# Reshaping a nanobody against an iron-molybdenum cofactor biosynthesis domain

The target is a bacterial dinitrogenase iron-molybdenum cofactor biosynthesis domain-containing protein, or possibly one domain of it.

Target sequence: MKIGLLCDALGYKLMGAENAGHVKIYTIEDGALHEEEVKRIGDTGKLDVLIGKTMSESVVNSVDADIYLLSGADWVIKALEGYVMGTENMKKYRR

Starting nanobody sequence: QVQLQESGGGLVQAGGSLRLSCAASGSIFGVLQEGWYRQAPGKQRELLASIDSDGDIKYADSVKDRFTISRDNAKNTVYLQINSLKPEDTAVYYCNSWLRIGPRERRLYWGQGTQVTVSS

Backbone model:
């Protein structure tokens, strides 16, 4: 499963679609975390999940992924942890 | 190799209490976050409570005042005290742990589940 998070160029800050130029990608297989490089929006390849503080129609239309909003988290790794554990109240984006 | 083992489930009458335990064994560098969940037949698994490495605790609204999560770091064990039980609390109860298992290795583990059955 591939999880993308909207982020800054270094992949540390969780961002909304209006401010993000990049996506941090993680792969989780059998519970093990594998960290991939930061990619530009549009260059991510296939994602199963996309997480951001906010979304735009252009970003939503650029992926075939389940999309979640998490406005209260500032850091990519904390948002990832909240998704993996199911411990954050994320709002699913309606397509 | 890390394993999680739940215990403390069983049959209890309505209004009763149980203390569920989730013990982690194996080589563990650190605990990042732990959670308790349940799944009743025909329903989706739901989060009940979580505790992170900073000690921040969250509860589902449905169990907030009846359930208490706690952790014993020396034993690598997380507990869920479940009080004032109702027949609708009948479910398989699961723990999970987001663990550091090496200097730079993190992994999610699930326990096998423990059955809680509340009779009226």
């Amino acid at each position: 499963m591939k999880i993308g998070l909207l982020c800054d160029a270094l992949g540390y800050k969780l961002m909304g679609a209006e401010n993000a130029g990049h996506v941090k990608i993680y792969t989780i297989e059998d519970g093990a975390l594998h960290e991939e490089e930061v990619k530009r929006i549009g260059d991510t390849g296939k994602l199963d999940v996309l997480i951001g503080k906010t979304m735009s129609e252009s970003v939503v239309n650029s992926v075939d992924a389940d999309i979640y909003l998490l406005s209260g988290a500032d850091w990519v790794i904390k948002a990832l942890e909240g998704y993996v554990m199911g411990t954050e109240n994320m709002k699913k984006y309606r397509r | 190799q890390v394993q999680l083992q739940e215990s403390g489930g069983g049959l209890v009458q309505a209004g009763g209490s149980l203390r569920l335990s989730c013990a982690a064994s194996g080589s563990i560098f650190g605990v990042l976050q732990e959670g308790w969940y349940r799944q009743a037949p025909g329903k989706q698994r739901e989060l009940l409570a979580s505790i992170d490495s900073d000690g921040d605790i969250k509860y589902a609204d449905s169990v907030k005042d009846r359930f208490t999560i706690s952790r014993d770091n020396a034993k690598n064990t997380v507990y869920l005290q479940i009080n004032s039980l109702k027949p609708e609390d009948t479910a398989v109860y699961y723990c999970n742990s987001w663990l550091r298992i090496g200097p730079r290795e993190r992994r999610l583990y699930w326990g096998q589940g423990t059955q809680v059955t509340v009779s009226s």

The site combines a strand around target L33, a helix bearing E81, V84 and M85, and neighbouring loops. The nanobody's CDR3 loop spans strand and helix, while CDR1, CDR2 and the framework meet target M85, T87 and E88.

All structures here are predicted, and every verdict on binding is computed from them rather than measured. Each mutant is made from, and compared with, the incumbent, the best design so far.

## L32I, G35R, S50G and R106H

What comes of changing all three CDRs together?

Result: Predicted affinity falls. The mutant has no reliable placement on the target. Binder S50 had rested against target T87, while the other three positions made only glancing contact. Losing that serine, or crowding target M85 with arginine, could be responsible.

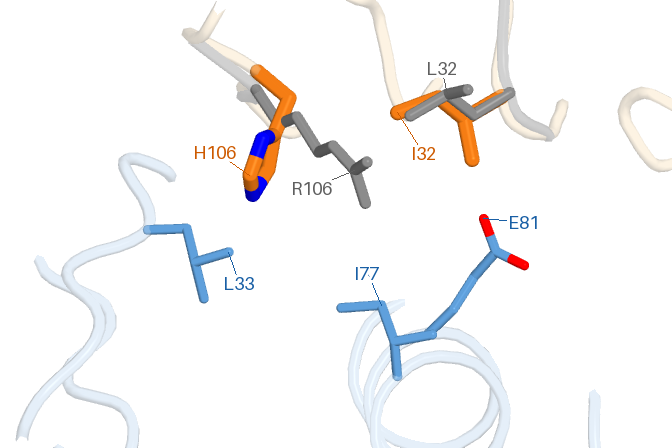
R106H and L32I overlaid on the incumbent's pose, with old side chains gray, new ones orange and target L33, I77 and E81 blue. Dashes in these pictures mark polar contacts in a single prediction; only those that persist from model to model count as bonds in the text.

## R106Y

How does tyrosine compare with arginine in CDR3?

Result: Predicted affinity is essentially unchanged. Where arginine only grazed the site, tyrosine lies against target L33 and pairs with it through a backbone hydrogen bond. Other hydrogen bonds appear, but binder S50 leaves target T87 and binder D52 nears the like-charged target E81. Gains and costs may cancel, and the substitution is not kept.

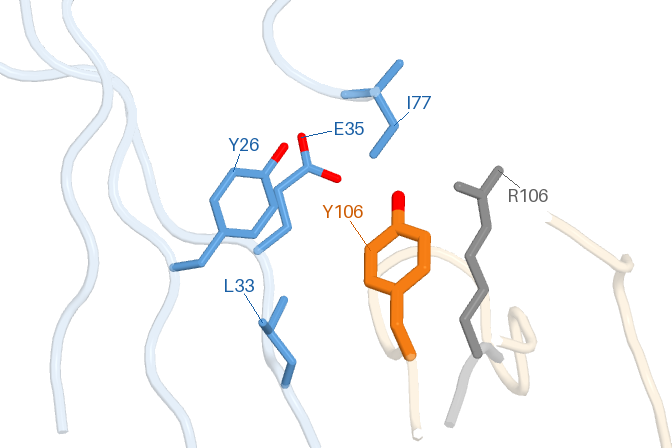
R106Y beside target Y26, L33, E35 and I77.

## L32F, Q33L, S50A and N96D

What if CDR1 and CDR2 become less polar while CDR3 gains an acid?

Result: The set is predicted to destabilize the complex. No dependable pose emerges. Leucine cannot reproduce the hydrogen bond from binder Q33 to target T87, and D96 would put a charge beside nonpolar target M85, but neither effect is isolated.

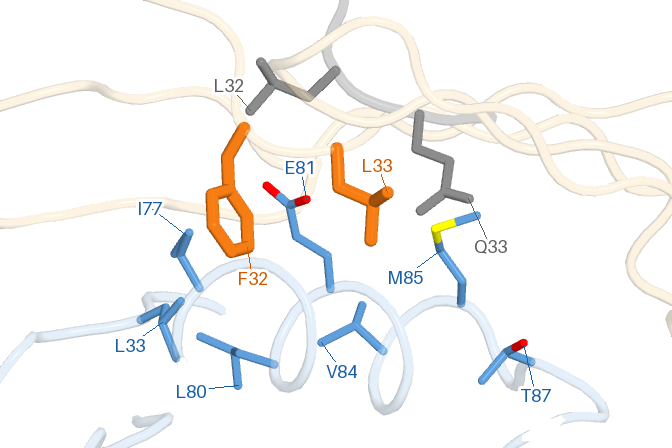
Q33L and L32F with target residues including E81, M85 and T87.

## R106L

What does a branched hydrocarbon do at binder position 106?

Result: Predicted affinity falls. The nanobody can no longer be placed with confidence, which the arginine's faint contacts do not explain. Since tyrosine is tolerated, shape seems a likelier cause than lost charge.

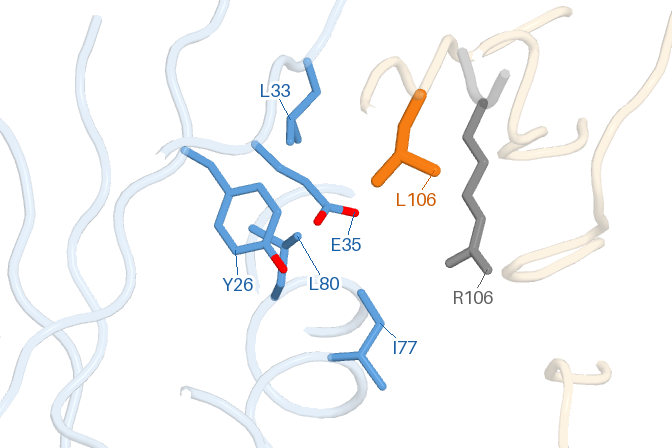
R106L among target Y26, L33, E35, I77 and L80.

## S50E, R106Y and L108Y

How does a CDR2 glutamate combine with two CDR3 tyrosines?

Result: Together they are predicted to destabilize the complex. The pose becomes uncertain. R106Y alone is neutral, so suspicion shifts to the added charge near target T87 or the ring replacing binder L108, which had leaned on target V84.

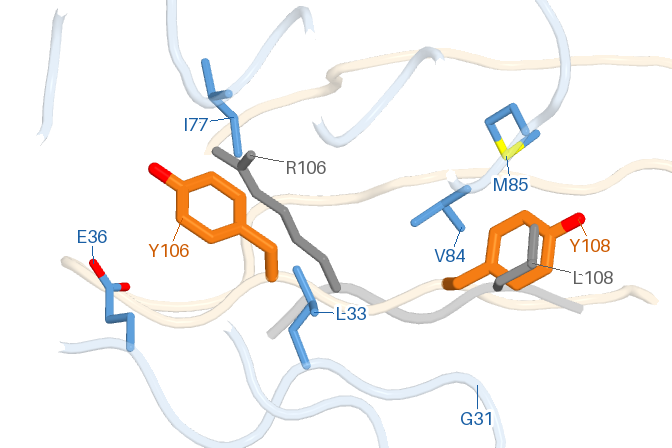
R106Y and L108Y with target residues including G31, L33 and V84.

## L32F, Q33T and R107G

What follows from reshaping CDR1 and putting glycine in CDR3?

Result: Predicted affinity falls, and no convincing arrangement is found. Binder R107 had covered target A32 and hydrogen-bonded to the backbone of target D30. Glycine may loosen that loop, while the shorter threonine may miss target T87.

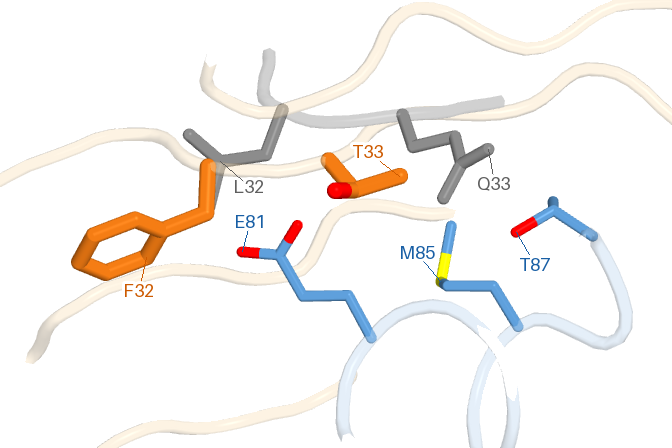
Q33T and L32F near target E81, M85 and T87.

## Q33K, G35W and N96D

What happens with lysine and tryptophan in CDR1 and aspartate in CDR3?

Result: These substitutions are predicted to destabilize the complex. All three original residues lay against or near target M85, a methionine that may accommodate charge and bulk poorly. Without a trustworthy pose, this remains an inference.

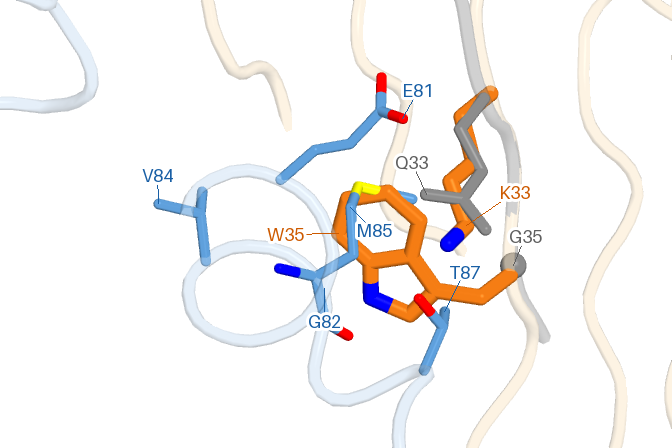
Q33K and G35W overlaid on the incumbent's pose, near target E81, V84, M85 and T87.

## Q33A, W98F and E105D

What is the effect of shrinking one CDR1 and two CDR3 side chains?

Result: Predicted affinity rises sharply, and this mutant becomes the incumbent. Binder A33 gives up glutamine's hydrogen bond to target T87 and nestles against E81 and M85. Binder F98 keeps target L33, E81 and V84 but exchanges M85 for L80.

Binder D105 hydrogen-bonds to target H34, where glutamate had no steady partner, and binder S53 now bonds to target E81. Smaller side chains may let the surfaces settle closer, though no single substitution can take the credit.

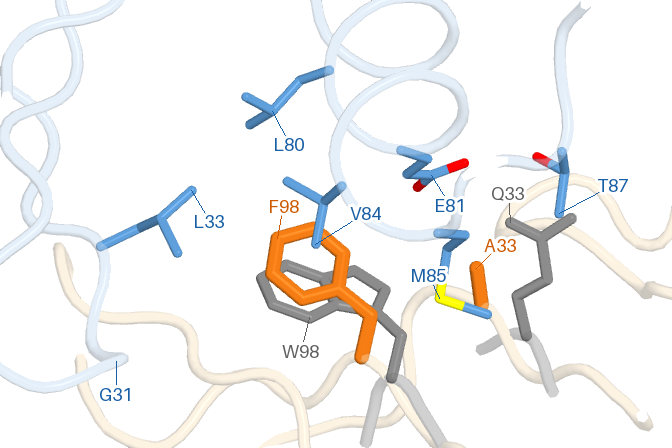
W98F and Q33A with target residues including L33, L80, E81, V84 and M85.

## N96W, D105F and L108Q

How does CDR3 respond to two more aromatic rings and a glutamine?

Result: Predicted affinity falls steeply, leaving no credible pose. Phenylalanine cannot make aspartate's hydrogen bond to target H34, glutamine is a poorer match for nonpolar target V84, and tryptophan may crowd target M85. Any of these could contribute.

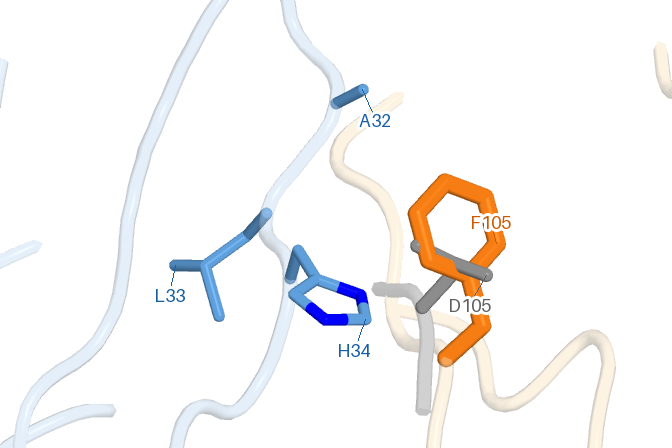
D105F beside target A32, L33 and H34.

## R106M

Does a flexible, uncharged side chain suit binder position 106?

Result: Methionine is predicted to stabilize the complex and is carried forward. It keeps the contact with target Y26 and backbone bond to L33 that arginine had acquired, and adds target L80. Binder R100 takes over the salt bridge to target E35, so the design plausibly gains nonpolar contact while keeping that acid paired.

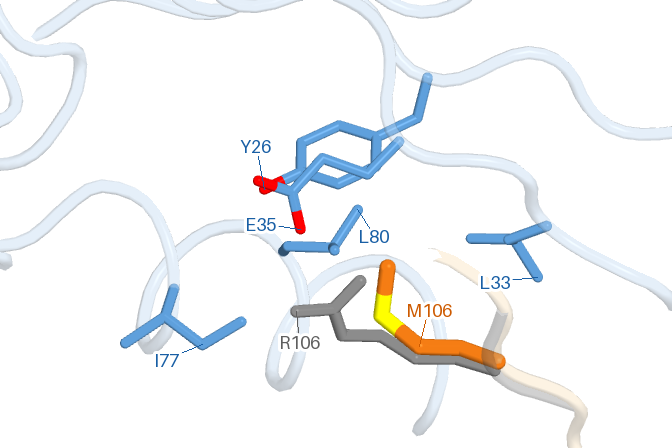
R106M among target Y26, L33, E35, I77 and L80.

## N96Q, F98L and R104K

Do three fairly conservative CDR3 substitutions matter?

Result: Predicted affinity holds about level, and the incumbent stays. Binder Q96 still meets target M85, but L98 no longer reaches target L80 or V84. Binder K104 forms a salt bridge with target E37, perhaps offsetting this and the lost bridge between binder R100 and target E35.

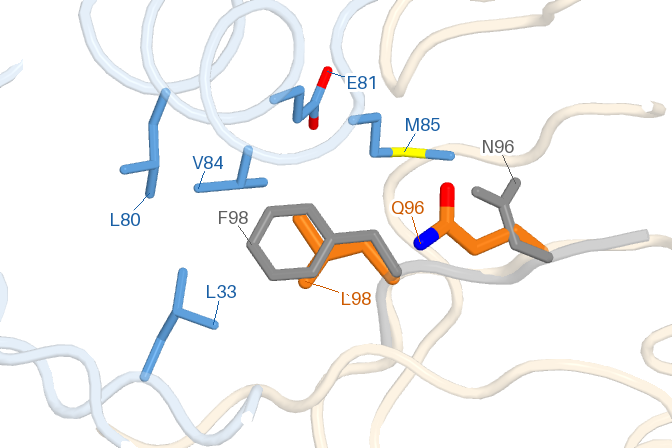
F98L and N96Q with target L33, L80, E81, V84 and M85.

## G35T, F98L, R104K and R107K

What if F98L and R104K come with a CDR1 threonine and another lysine?

Result: This combination is predicted to destabilize the complex. Binder L98 trades all of phenylalanine's partners for target M85, and K107 lacks arginine's bond to the target D30 backbone. Binder L47 and N96 also lose contact, suggesting a wider shift in seating.

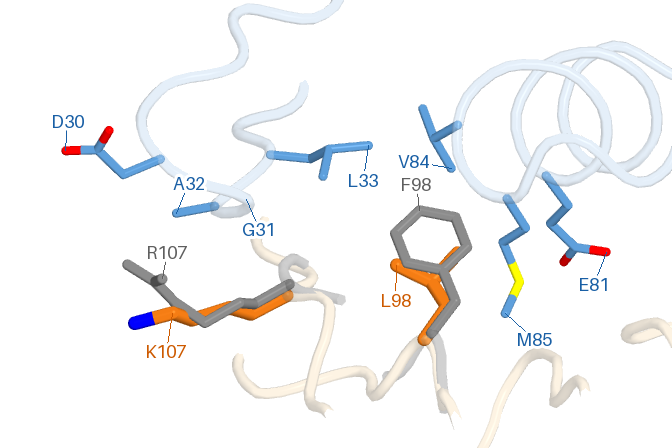
F98L and R107K with target residues including D30, A32, L33 and M85.

## S53V, F98M and L108I

How do valine in CDR2 and different nonpolar shapes in CDR3 fare?

Result: Predicted affinity falls. Valine lacks the hydroxyl that bonded to target E81, although its backbone bonds there. Binder M98 loses target L33 and V84 while gaining M85. Binder I108 touches both abandoned residues, but apparently this does not make up for the losses.

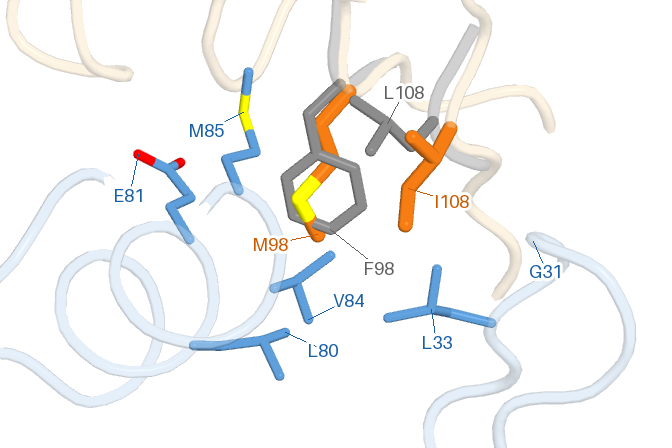
F98M and L108I with target residues including G31, L33, L80 and V84.

## D56S, R100N and R104N

What happens when three charged binder residues turn neutral?

Result: The change is predicted to destabilize the complex. Salt bridges vanish between CDR2's D56 and target K78, and between CDR3's R100 and target E35. Binder N104 retains its backbone bond but no longer lies along target H34 and E35. Both charge and reach probably matter.

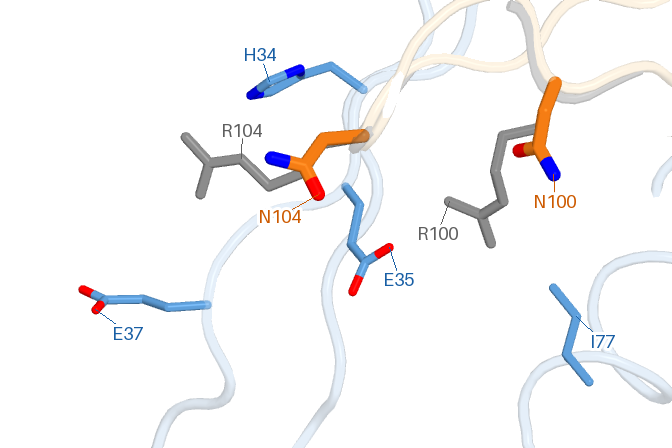
R104N and R100N near target H34, E35, E37 and I77.

## A33G, S53L, D56S and F98H

What do a CDR1 glycine, a less polar CDR2 and a CDR3 histidine do together?

Result: Predicted affinity falls a long way, and the placement is unresolved. Glycine removes the methyl that met target E81 and M85, and histidine brings polarity toward target L33, L80 and V84. The side chains bonding to target E81 and K78 also disappear, so blame cannot be apportioned.

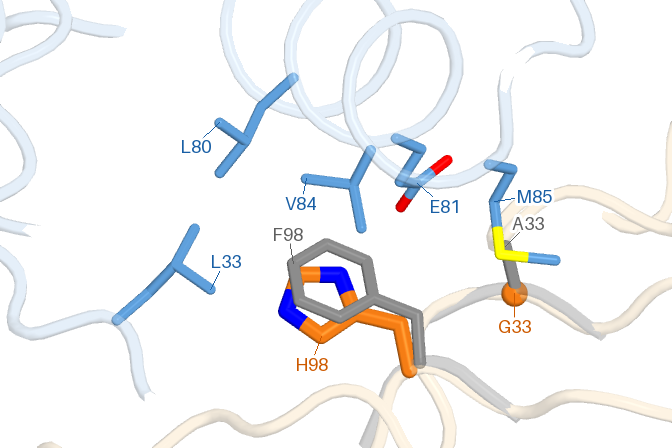
F98H and A33G overlaid on the incumbent's pose, with target L33, L80, E81, V84 and M85.

## S53D, L99Q, M106Y and R107H

How does another CDR2 acid work alongside three CDR3 substitutions?

Result: Predicted affinity rises, making this the incumbent. Binder D53 swaps serine's bond to target E81 for a salt bridge with K78, which binder D56 relinquishes. Binder Y106 keeps target Y26 and the L33 backbone bond, touching I77 instead of L80.

Binder H107 stays against target G31 and A32 but loses the D30 bond, and binder Q99 has no lasting contact. Binder R104 gains a salt bridge to target E35, and F98 adds target M85. Better charge pairing and packing may share the credit.

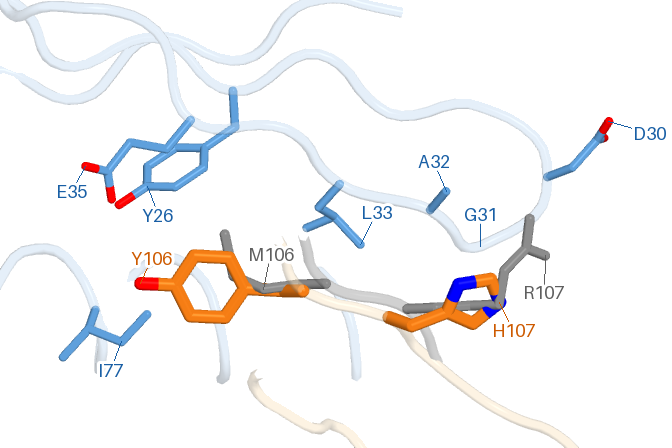
M106Y and R107H with target residues including Y26, G31, A32, L33 and I77.

## The resulting design

This last mutant is the overall best, with predicted affinity far above the start and a confidently modelled interface. Relative to the start, it carries Q33A, S53D, W98F, L99Q, E105D, R106Y and R107H.

Final sequence: QVQLQESGGGLVQAGGSLRLSCAASGSIFGVLAEGWYRQAPGKQRELLASIDDDGDIKYADSVKDRFTISRDNAKNTVYLQINSLKPEDTAVYYCNSFQRIGPRDYHLYWGQGTQVTVSS

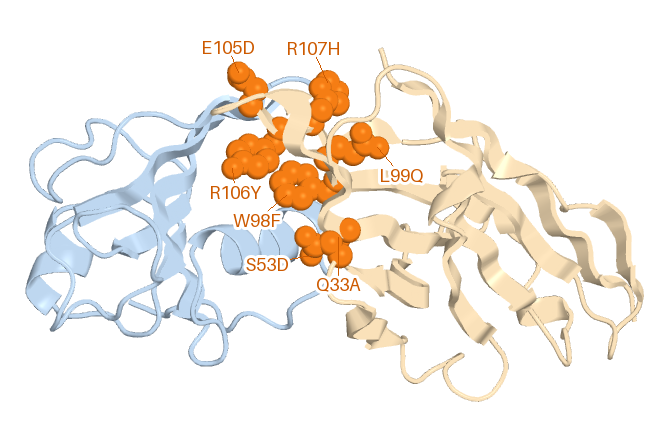
The final complex, with the target pale blue, the binder pale orange and side chains that differ from the start as orange spheres.

## What this target wants

The predictions favor phenylalanine at binder position 98, between target L33 and the helix, flanked by a small A33 and a nonpolar L108. Along the target strand, they favor backbone pairing from binder positions 104, 106 and 108, with a long basic side chain at 104, aspartate at 105 for target H34, and methionine or tyrosine at 106, depending on context.

Around this core, binder D52, D53 and D54 pair with target K78, and binder K58 with target E88. Framework Y37 and L47 meet target M85 and T87.

The predictions disfavor bulk or charge at binder positions 35 and 96, leucine at 106 in the starting design, polar replacements at 98 or 108, and removing several salt-bridging residues at once. Most of these preferences come from grouped substitutions, so they are firmer for the combinations than for any one residue.